The target is an MgtE intracellular domain-containing magnesium transporter protein from Oscillospiraceae, or possibly one domain of it.

Target sequence: MDENTKRMMEQLKADPAALRQLMQSRDGQALMQALTRPDNGAGLQRAMQSAMHGDMNVMAELVGRVAQSPEGAALMERVSQRLQK

Starting minibinder: SEEELEKVLENAEKYLDKYAKRVKEKAKKIKDPKAKEKLLREAKILSDIMVIAIFMYGYKEMIKEEKKEEENN

Here is the predicted structure of the unmutated complex.
């Protein structure tokens, strides 16, 4: 795993305020909607259940679908940069 | 639950370790410096968003549980 991604994971574990600020932001809400929109979150819920059993492919496919549109890709980049410095 | 969230993050870390190796091997085969950097940047962003999505889901579940408690009271 990339060191910057690992650092971000540890920061989100240690600092709930960073996650809360993201969830209150326009970009955070848009990303959550992009992840949940087609089925009101059922796909994301299944991705989390599969991840619990060690299968991350469902989550990877879901995130990859968001990246397929120009708007989704730009959104993902903005959110990533927001938490990376 | 927090225990479930931590288990998912452990599985994500294992997956992303393997993903990073695959991306590095693919990047070695790319001669164009711009295409190589684009591949690496996109892979980093996808890795970040996978982690962020897990945390965002956990946050929404926490809010959902708070609403249920308010409705029951």
């Amino acid at each position: 795993m990339d060191e910057n991604t690992k650092r971000m994971m540890e920061q989100l574990k240690a600092d709930p305020a960073a996650l809360r600020q993201l969830m209150q932001s326009r970009d955070g809400q848009a990303l959550m909607q992009a992840l949940t929109r087609p089925d009101n979150g059922a796909g994301l819920q299944r991705a989390m259940q599969s991840a619990m059993h060690g299968d991350m492919n469902v989550m990877a496919e879901l995130v990859g679908r968001v990246a397929q549109s120009p708007e989704g890709a730009a959104l993902m980049e903005r959110v990533s940069q927001r938490l990376q410095k | 639950s927090e225990e479930e969230l931590e288990k998912v993050l452990e599985n994500a870390e294992k997956y992303l370790d393997k993903y990073a190796k695959r991306v590095k091997e693919k990047a070695k085969k790319i001669k164009d410096p711009k295409a190589k950097e684009k591949l690496l940047r996109e892979a980093k962003i996808l890795s970040d968003i996978m982690v962020i999505a897990i945390f965002m889901y956990g946050y929404k579940e926490m809010i959902k549980e708070e609403k249920k408690e308010e409705e029951n009271n």

Every structure and every change in binding described here is a computed prediction, not a measurement.

## Variant 1: K44E

K44, in the binder's second helix, rests against target N4. Reversing its charge gives a better predicted binder. E44 hydrogen bonds to N4, which probably outweighs having the like charge of target D2 nearby. This variant becomes the reference.

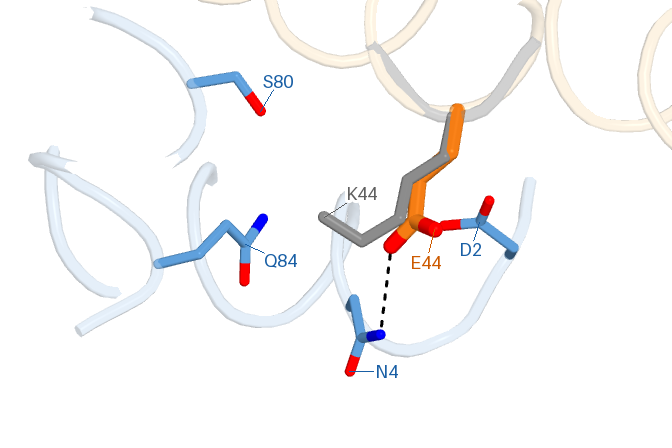
K44E beside target D2, N4, S80 and Q84, with the old side chain in gray, the new one in orange and target residues in blue. Here and below, any dashes link polar atoms that lie close in one sampled model; the text counts only contacts that most of the models share.

## Variant 2: E44R/D48E/M50Q

Along with E44, this changes D48, which hydrogen bonds to target T5, S80 and Q84, and M50, which lies against target M56, M59, A60 and V63. The result is a far poorer predicted binder, docked in a different pose. R44 pairs with target E77, E48 retains only the S80 bond, and Q50 is displaced from the hydrophobic patch. Any of these mutations could have upset the fit.

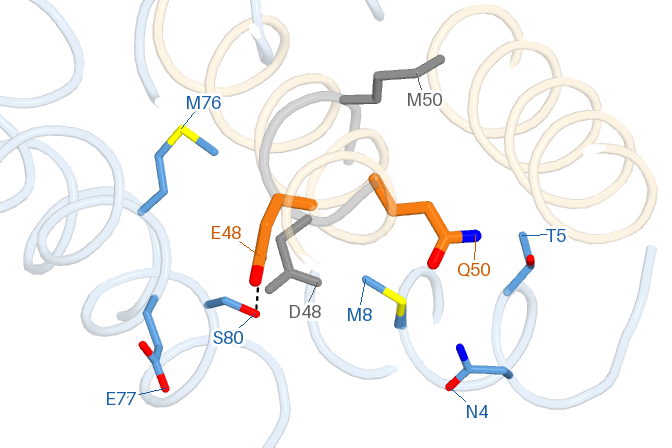
D48E and M50Q near target T5, M8 and S80, with the reference binder overlaid on the variant's pose.

## Variant 3: L16M/E44K/I52K

L16, in the first helix, touches target M1, E44 bonds to target N4, and I52 nestles among target M8, V79 and L83. Together the mutations are predicted to be very harmful. M16 still reaches M1, but K44 loses the hydrogen bond and K52 sits among target M8, L31, M76 and V79. Burying that charge is a likely cost, though it is not tested alone.

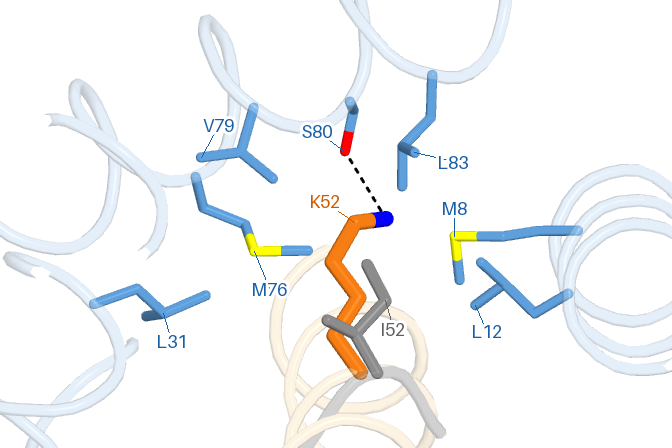
I52K among target M8, L31, M76, V79 and L83.

## Variant 4: V8A

V8, in the first helix, contacts target M48, A51 and M52. Trimming it is predicted to be harmless. A8 still meets M48 and A51, suggesting that valine's extra bulk adds little. With no clear gain, the reference keeps V8.

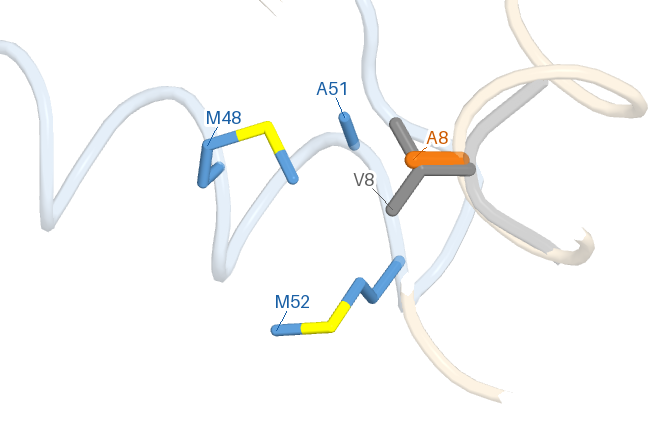
V8A facing target M48, A51 and M52.

## Variant 5: V51I

V51, in the second helix, leans on target M8 and M9. Predicted binding is essentially unchanged with isoleucine. I51 touches the same methionines, so the added carbon seems to fit without finding anything new. The mutation is not carried forward.

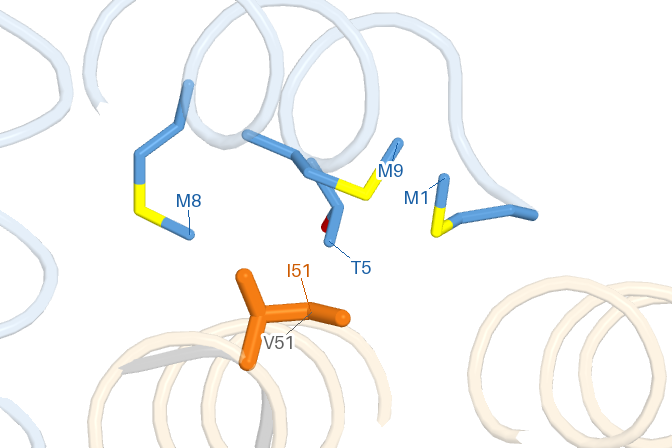
V51I next to target M8 and M9.

## Variant 6: Y15F/E44Q/I49K

Y15 covers target M56 and A60, E44 bonds to target N4, and I49 fits among target L31, V63, M76 and V79. This variant is a much poorer predicted binder. F15 preserves the tyrosine's contacts, while Q44 only grazes the target. K49 leaves L31 and V79 and bonds to the backbone of target G72, plausibly a poor trade for hydrophobic packing, although the three effects cannot be separated.

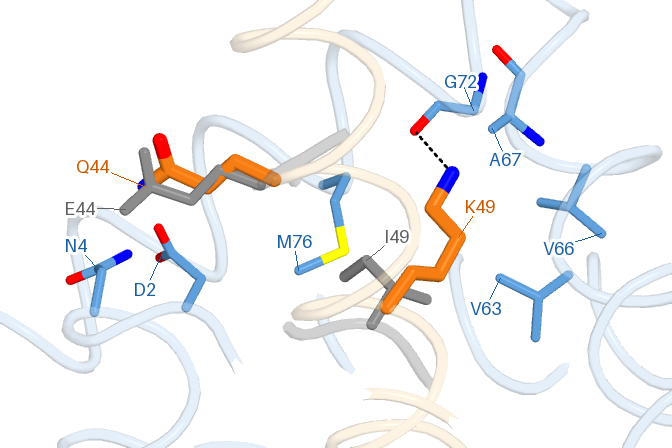
I49K and E44Q with target N4, V63, G72 and M76.

## Variant 7: E61I

E61, in the second helix, has no lasting contact with the target. Isoleucine here is predicted to be harmful. I61 makes no lasting contact either, so the interface does not explain the loss.

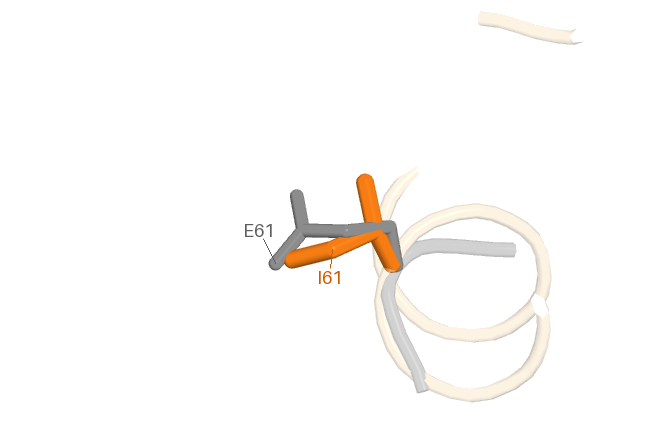
E61I, with no target residue near enough to draw.

## Variant 8: L16I

Binder L16 lies against M1, the target's first residue. Swapping it for its isomer yields a poorer predicted binder. I16 still touches M1, so the contacts offer no clear reason. Isoleucine branches closer to the backbone, which may suit this helical site less well.

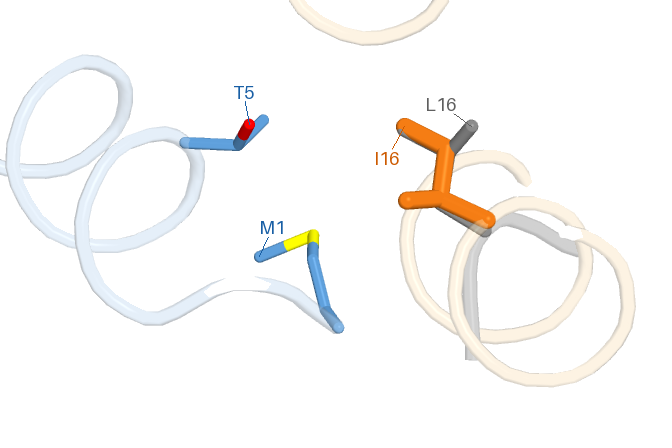
L16I near target M1 and T5.

## Variant 9: M50W

Binder M50 spreads across target M56, M59, A60 and V63. Tryptophan is predicted to be very harmful. W50 holds only A60 and V63, and along the same helix I45 loses target S80 and K60 loses target M32. The large, rigid ring probably pushes the helix out of register with the target.

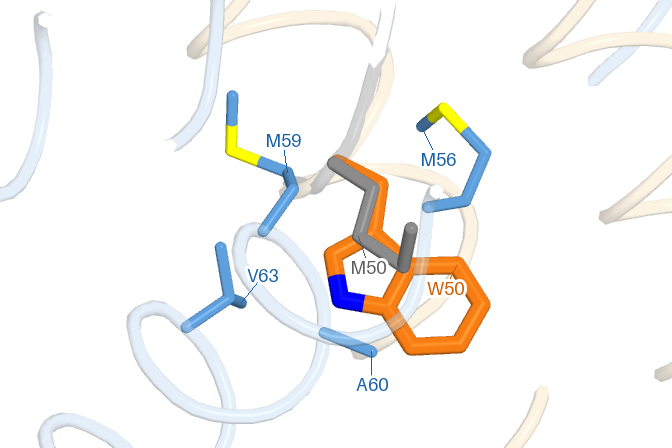
M50W against target M56, M59, A60 and V63.

## Variant 10: E13R

E13, in the first helix, touches target M1 and forms a salt bridge with target K6. The charge reversal is predicted to be harmless. R13 keeps the M1 contact without the bridge, implying that this ion pair contributes little. The reference stays as it is.

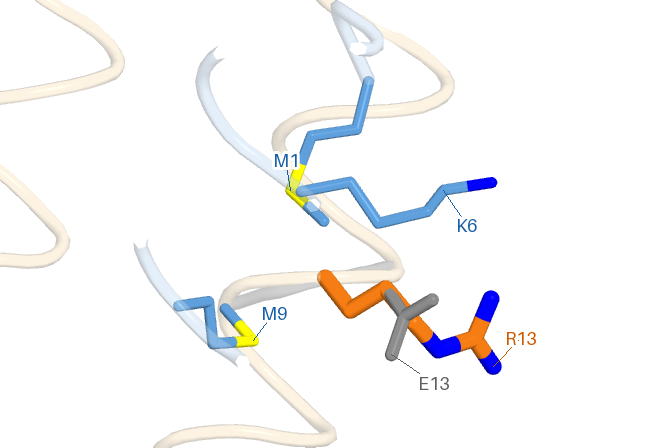
E13R beside target M1, K6 and M9.

## Variant 11: E4Q/E44D/V51R

Binder E4 touches target M52, E44 bonds to target N4, and V51 meets target M8 and M9. The combination makes a far poorer predicted binder. Q4 stays on M52, but D44, apparently too short, loses touch with the target. R51 brings a charge to the methionines and keeps only M8, while binder E13 and L16 come off target M1. No single mutation can be assigned the blame.

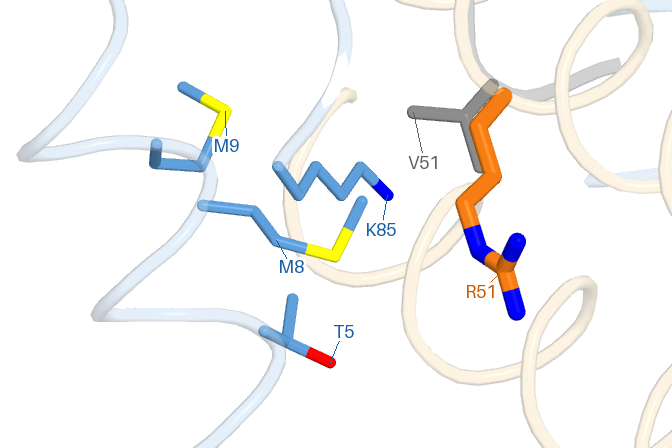
V51R near target T5, M8 and M9.

## Variant 12: L16F

An aromatic ring replaces binder L16, the neighbor of target M1. The mutation is predicted to be harmful. F16 touches target T5 as well as M1, and new hydrogen bonds link binder N11 to the target M52 backbone and binder E44 to target Q84, while the E13 salt bridge opens. These contacts do not explain the decline, but they show that touching more need not help.

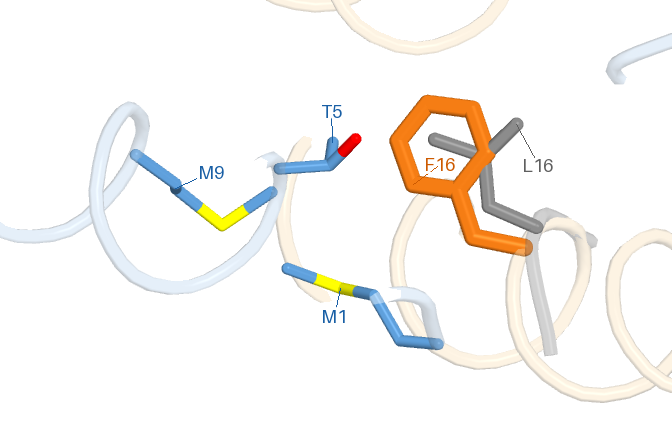
L16F with target M1, T5 and M9.

## Variant 13: Y57I

Y57, in the second helix, lies across target L44, Q45 and M48. With isoleucine, the design is a poorer predicted binder. I57 exchanges Q45 for target M59, and binder I54 loses its hold on M48. The broad ring probably covers this surface better than a compact side chain.

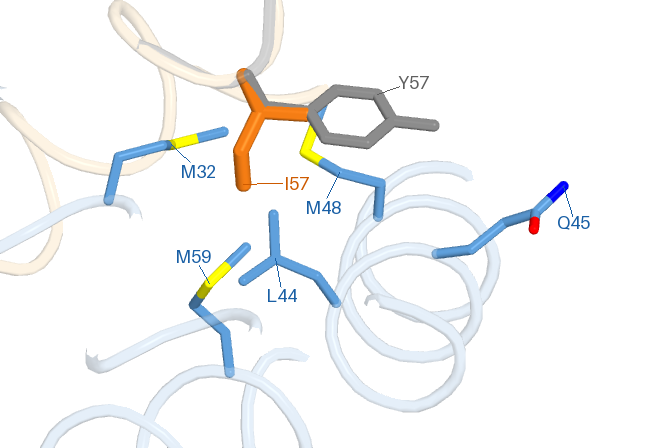
Y57I among target L44, Q45, M48 and M59.

## Variant 14: M50V

Binder M50, on target M56, M59, A60 and V63, is shortened to valine. This is predicted to be harmless. V50 retains M59 and V63. Set beside M50W, the result suggests that the site accepts a smaller hydrophobic residue much more readily than a bulky one. The reference keeps M50.

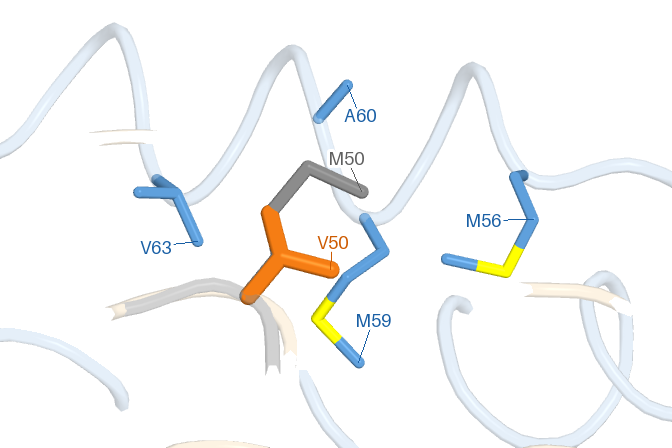
M50V facing target M56, M59, A60 and V63.

## Variant 15: V8Y/D48L/F55D

V8 contacts target M48, A51 and M52, and D48 bonds to target T5, S80 and Q84. F55 sits among target M9, L12, K13 and L19. Changing all three is predicted to be very harmful. Y8 keeps the same partners, but L48 cannot form the side-chain hydrogen bonds, and D55 sets a carboxylate against L12 and L19. Either of the latter two mismatches could account for the loss.

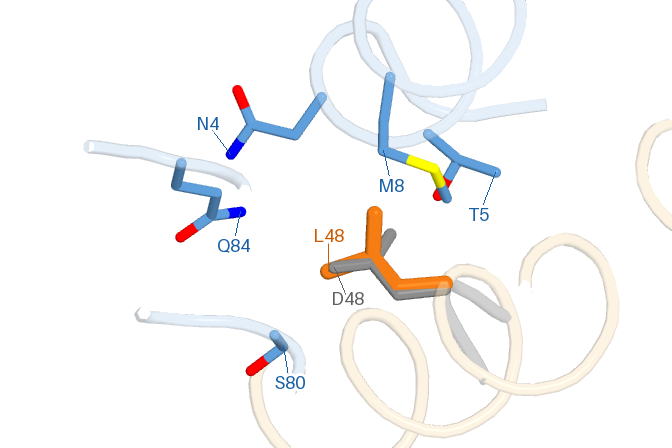
D48L beside target T5, M8, S80 and Q84.

## Variant 16: L16K

Lysine takes the place of binder L16, next to target M1. A much poorer predicted binder results. K16 leaves M1 to hydrogen bond with target T5, and binder D17 loses its bond to the M1 backbone. Since isoleucine and phenylalanine cost less, the site seems to need a nonpolar side chain, with leucine's shape fitting best.

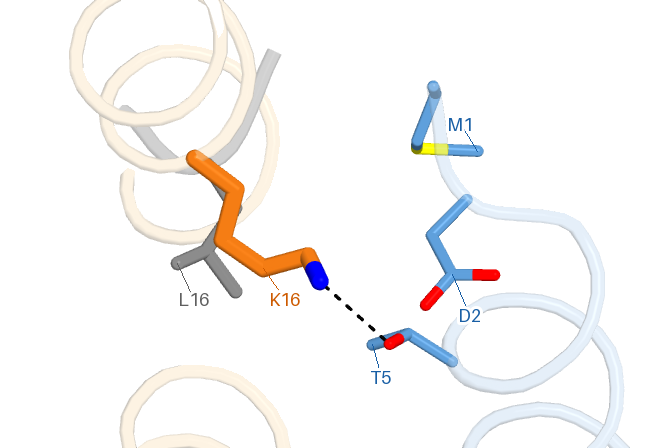
L16K near target M1, D2 and T5.

## Variant 17: L16F/D48T/Y59M

L16 touches target M1, D48 bonds to target T5, S80 and Q84, and Y59 rests on target L19, R20 and M23. The trio is predicted to be harmful. F16 extends to target T5 and M9, T48 forms none of the aspartate's hydrogen bonds, and M59 keeps the tyrosine's partners. L16F is unfavorable by itself, so the effect of the other two remains uncertain.

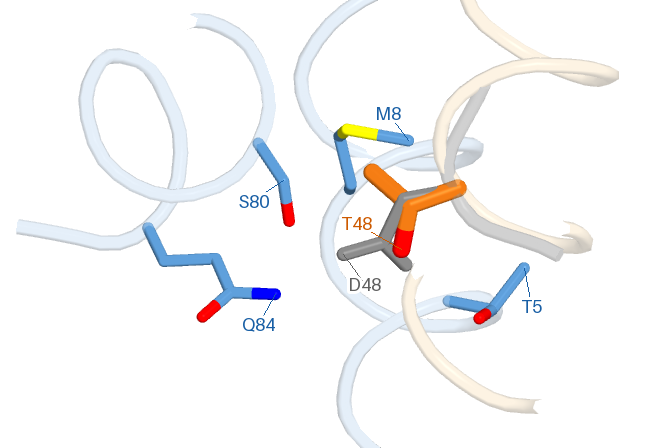
D48T with target T5, M8, S80 and Q84.

## Variant 18: K60P

K60, in the second helix, lies along target M23 and M32. Proline makes this a poorer predicted binder. P60 holds neither methionine. It lacks lysine's long carbon chain and the backbone NH that a helix relies on, so both lost packing and helix strain may contribute.

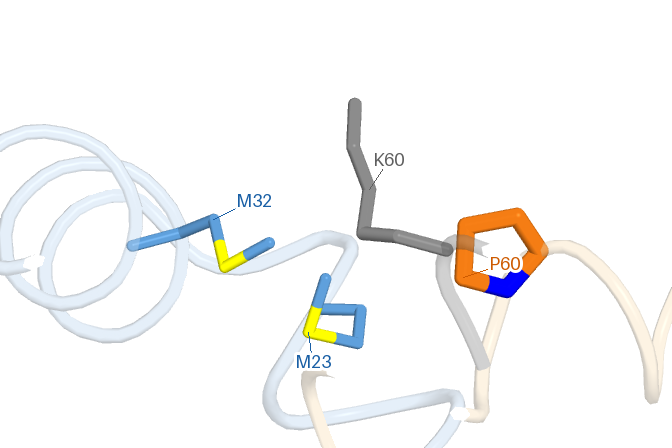
K60P near target M23 and M32.

## Variant 19: E4G/V8A/L46F

In the first helix, E4 touches target M52, and V8 contacts target M48, A51 and M52. In the second, L46 only brushes target V63 and M76. These mutations together are predicted to be helpful. G4 all but leaves M52, A8 keeps only A51, and F46 settles on target A60 and V63. Binder M50 gives up V63, and binder S47 now meets target T5. V8A alone makes little difference, and the new ring's packing is an appealing explanation, but neither L46F nor E4G is tested separately. All three are carried forward.

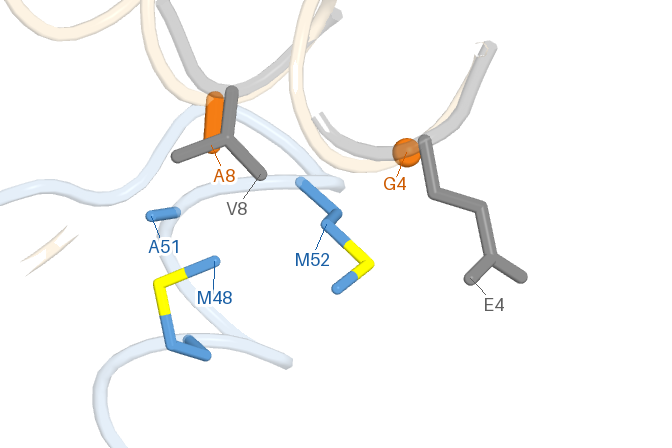
V8A and E4G beside target M48, A51 and M52.

## What this target favors

Variant 19 is the best design overall and a better predicted binder than the start, with a confidently modelled interface. It carries E4G/V8A/K44E/L46F.

Final sequence: SEEGLEKALENAEKYLDKYAKRVKEKAKKIKDPKAKEKLLREAEIFSDIMVIAIFMYGYKEMIKEEKKEEENN

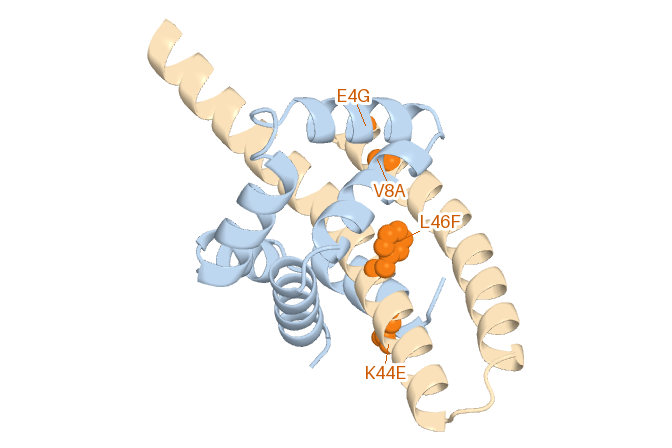
The final complex, with the target in pale blue, the binder in pale orange and side chains that differ from the start as orange spheres.

The predictions favor a largely hydrophobic second helix against the target's methionine-rich surface. Binder I49 and I52 fill the region around target M8, L31, V79 and L83, while V51 and F55 cover target M9 and its neighbors. Every variant that puts a charge at one of these positions fares far worse, though always alongside other mutations.

Side-chain size matters elsewhere on this helix. The models prefer methionine or valine to tryptophan at position 50, tyrosine to isoleucine at 57, and lysine to proline at 60. Phenylalanine at 46, on target A60 and V63, is part of the best combination. On the first helix, leucine at 16, against target M1, beats each replacement tested alone, whereas position 8 can be small and 13 can carry either charge.

The favored polar contacts are E44 with target N4 and, on less direct evidence, D48 with target T5, S80 and Q84. The predictions argue against trading hydrophobic packing for a stray hydrogen bond, crowding position 50, or assuming that a residue away from the interface, such as E61, is free to change.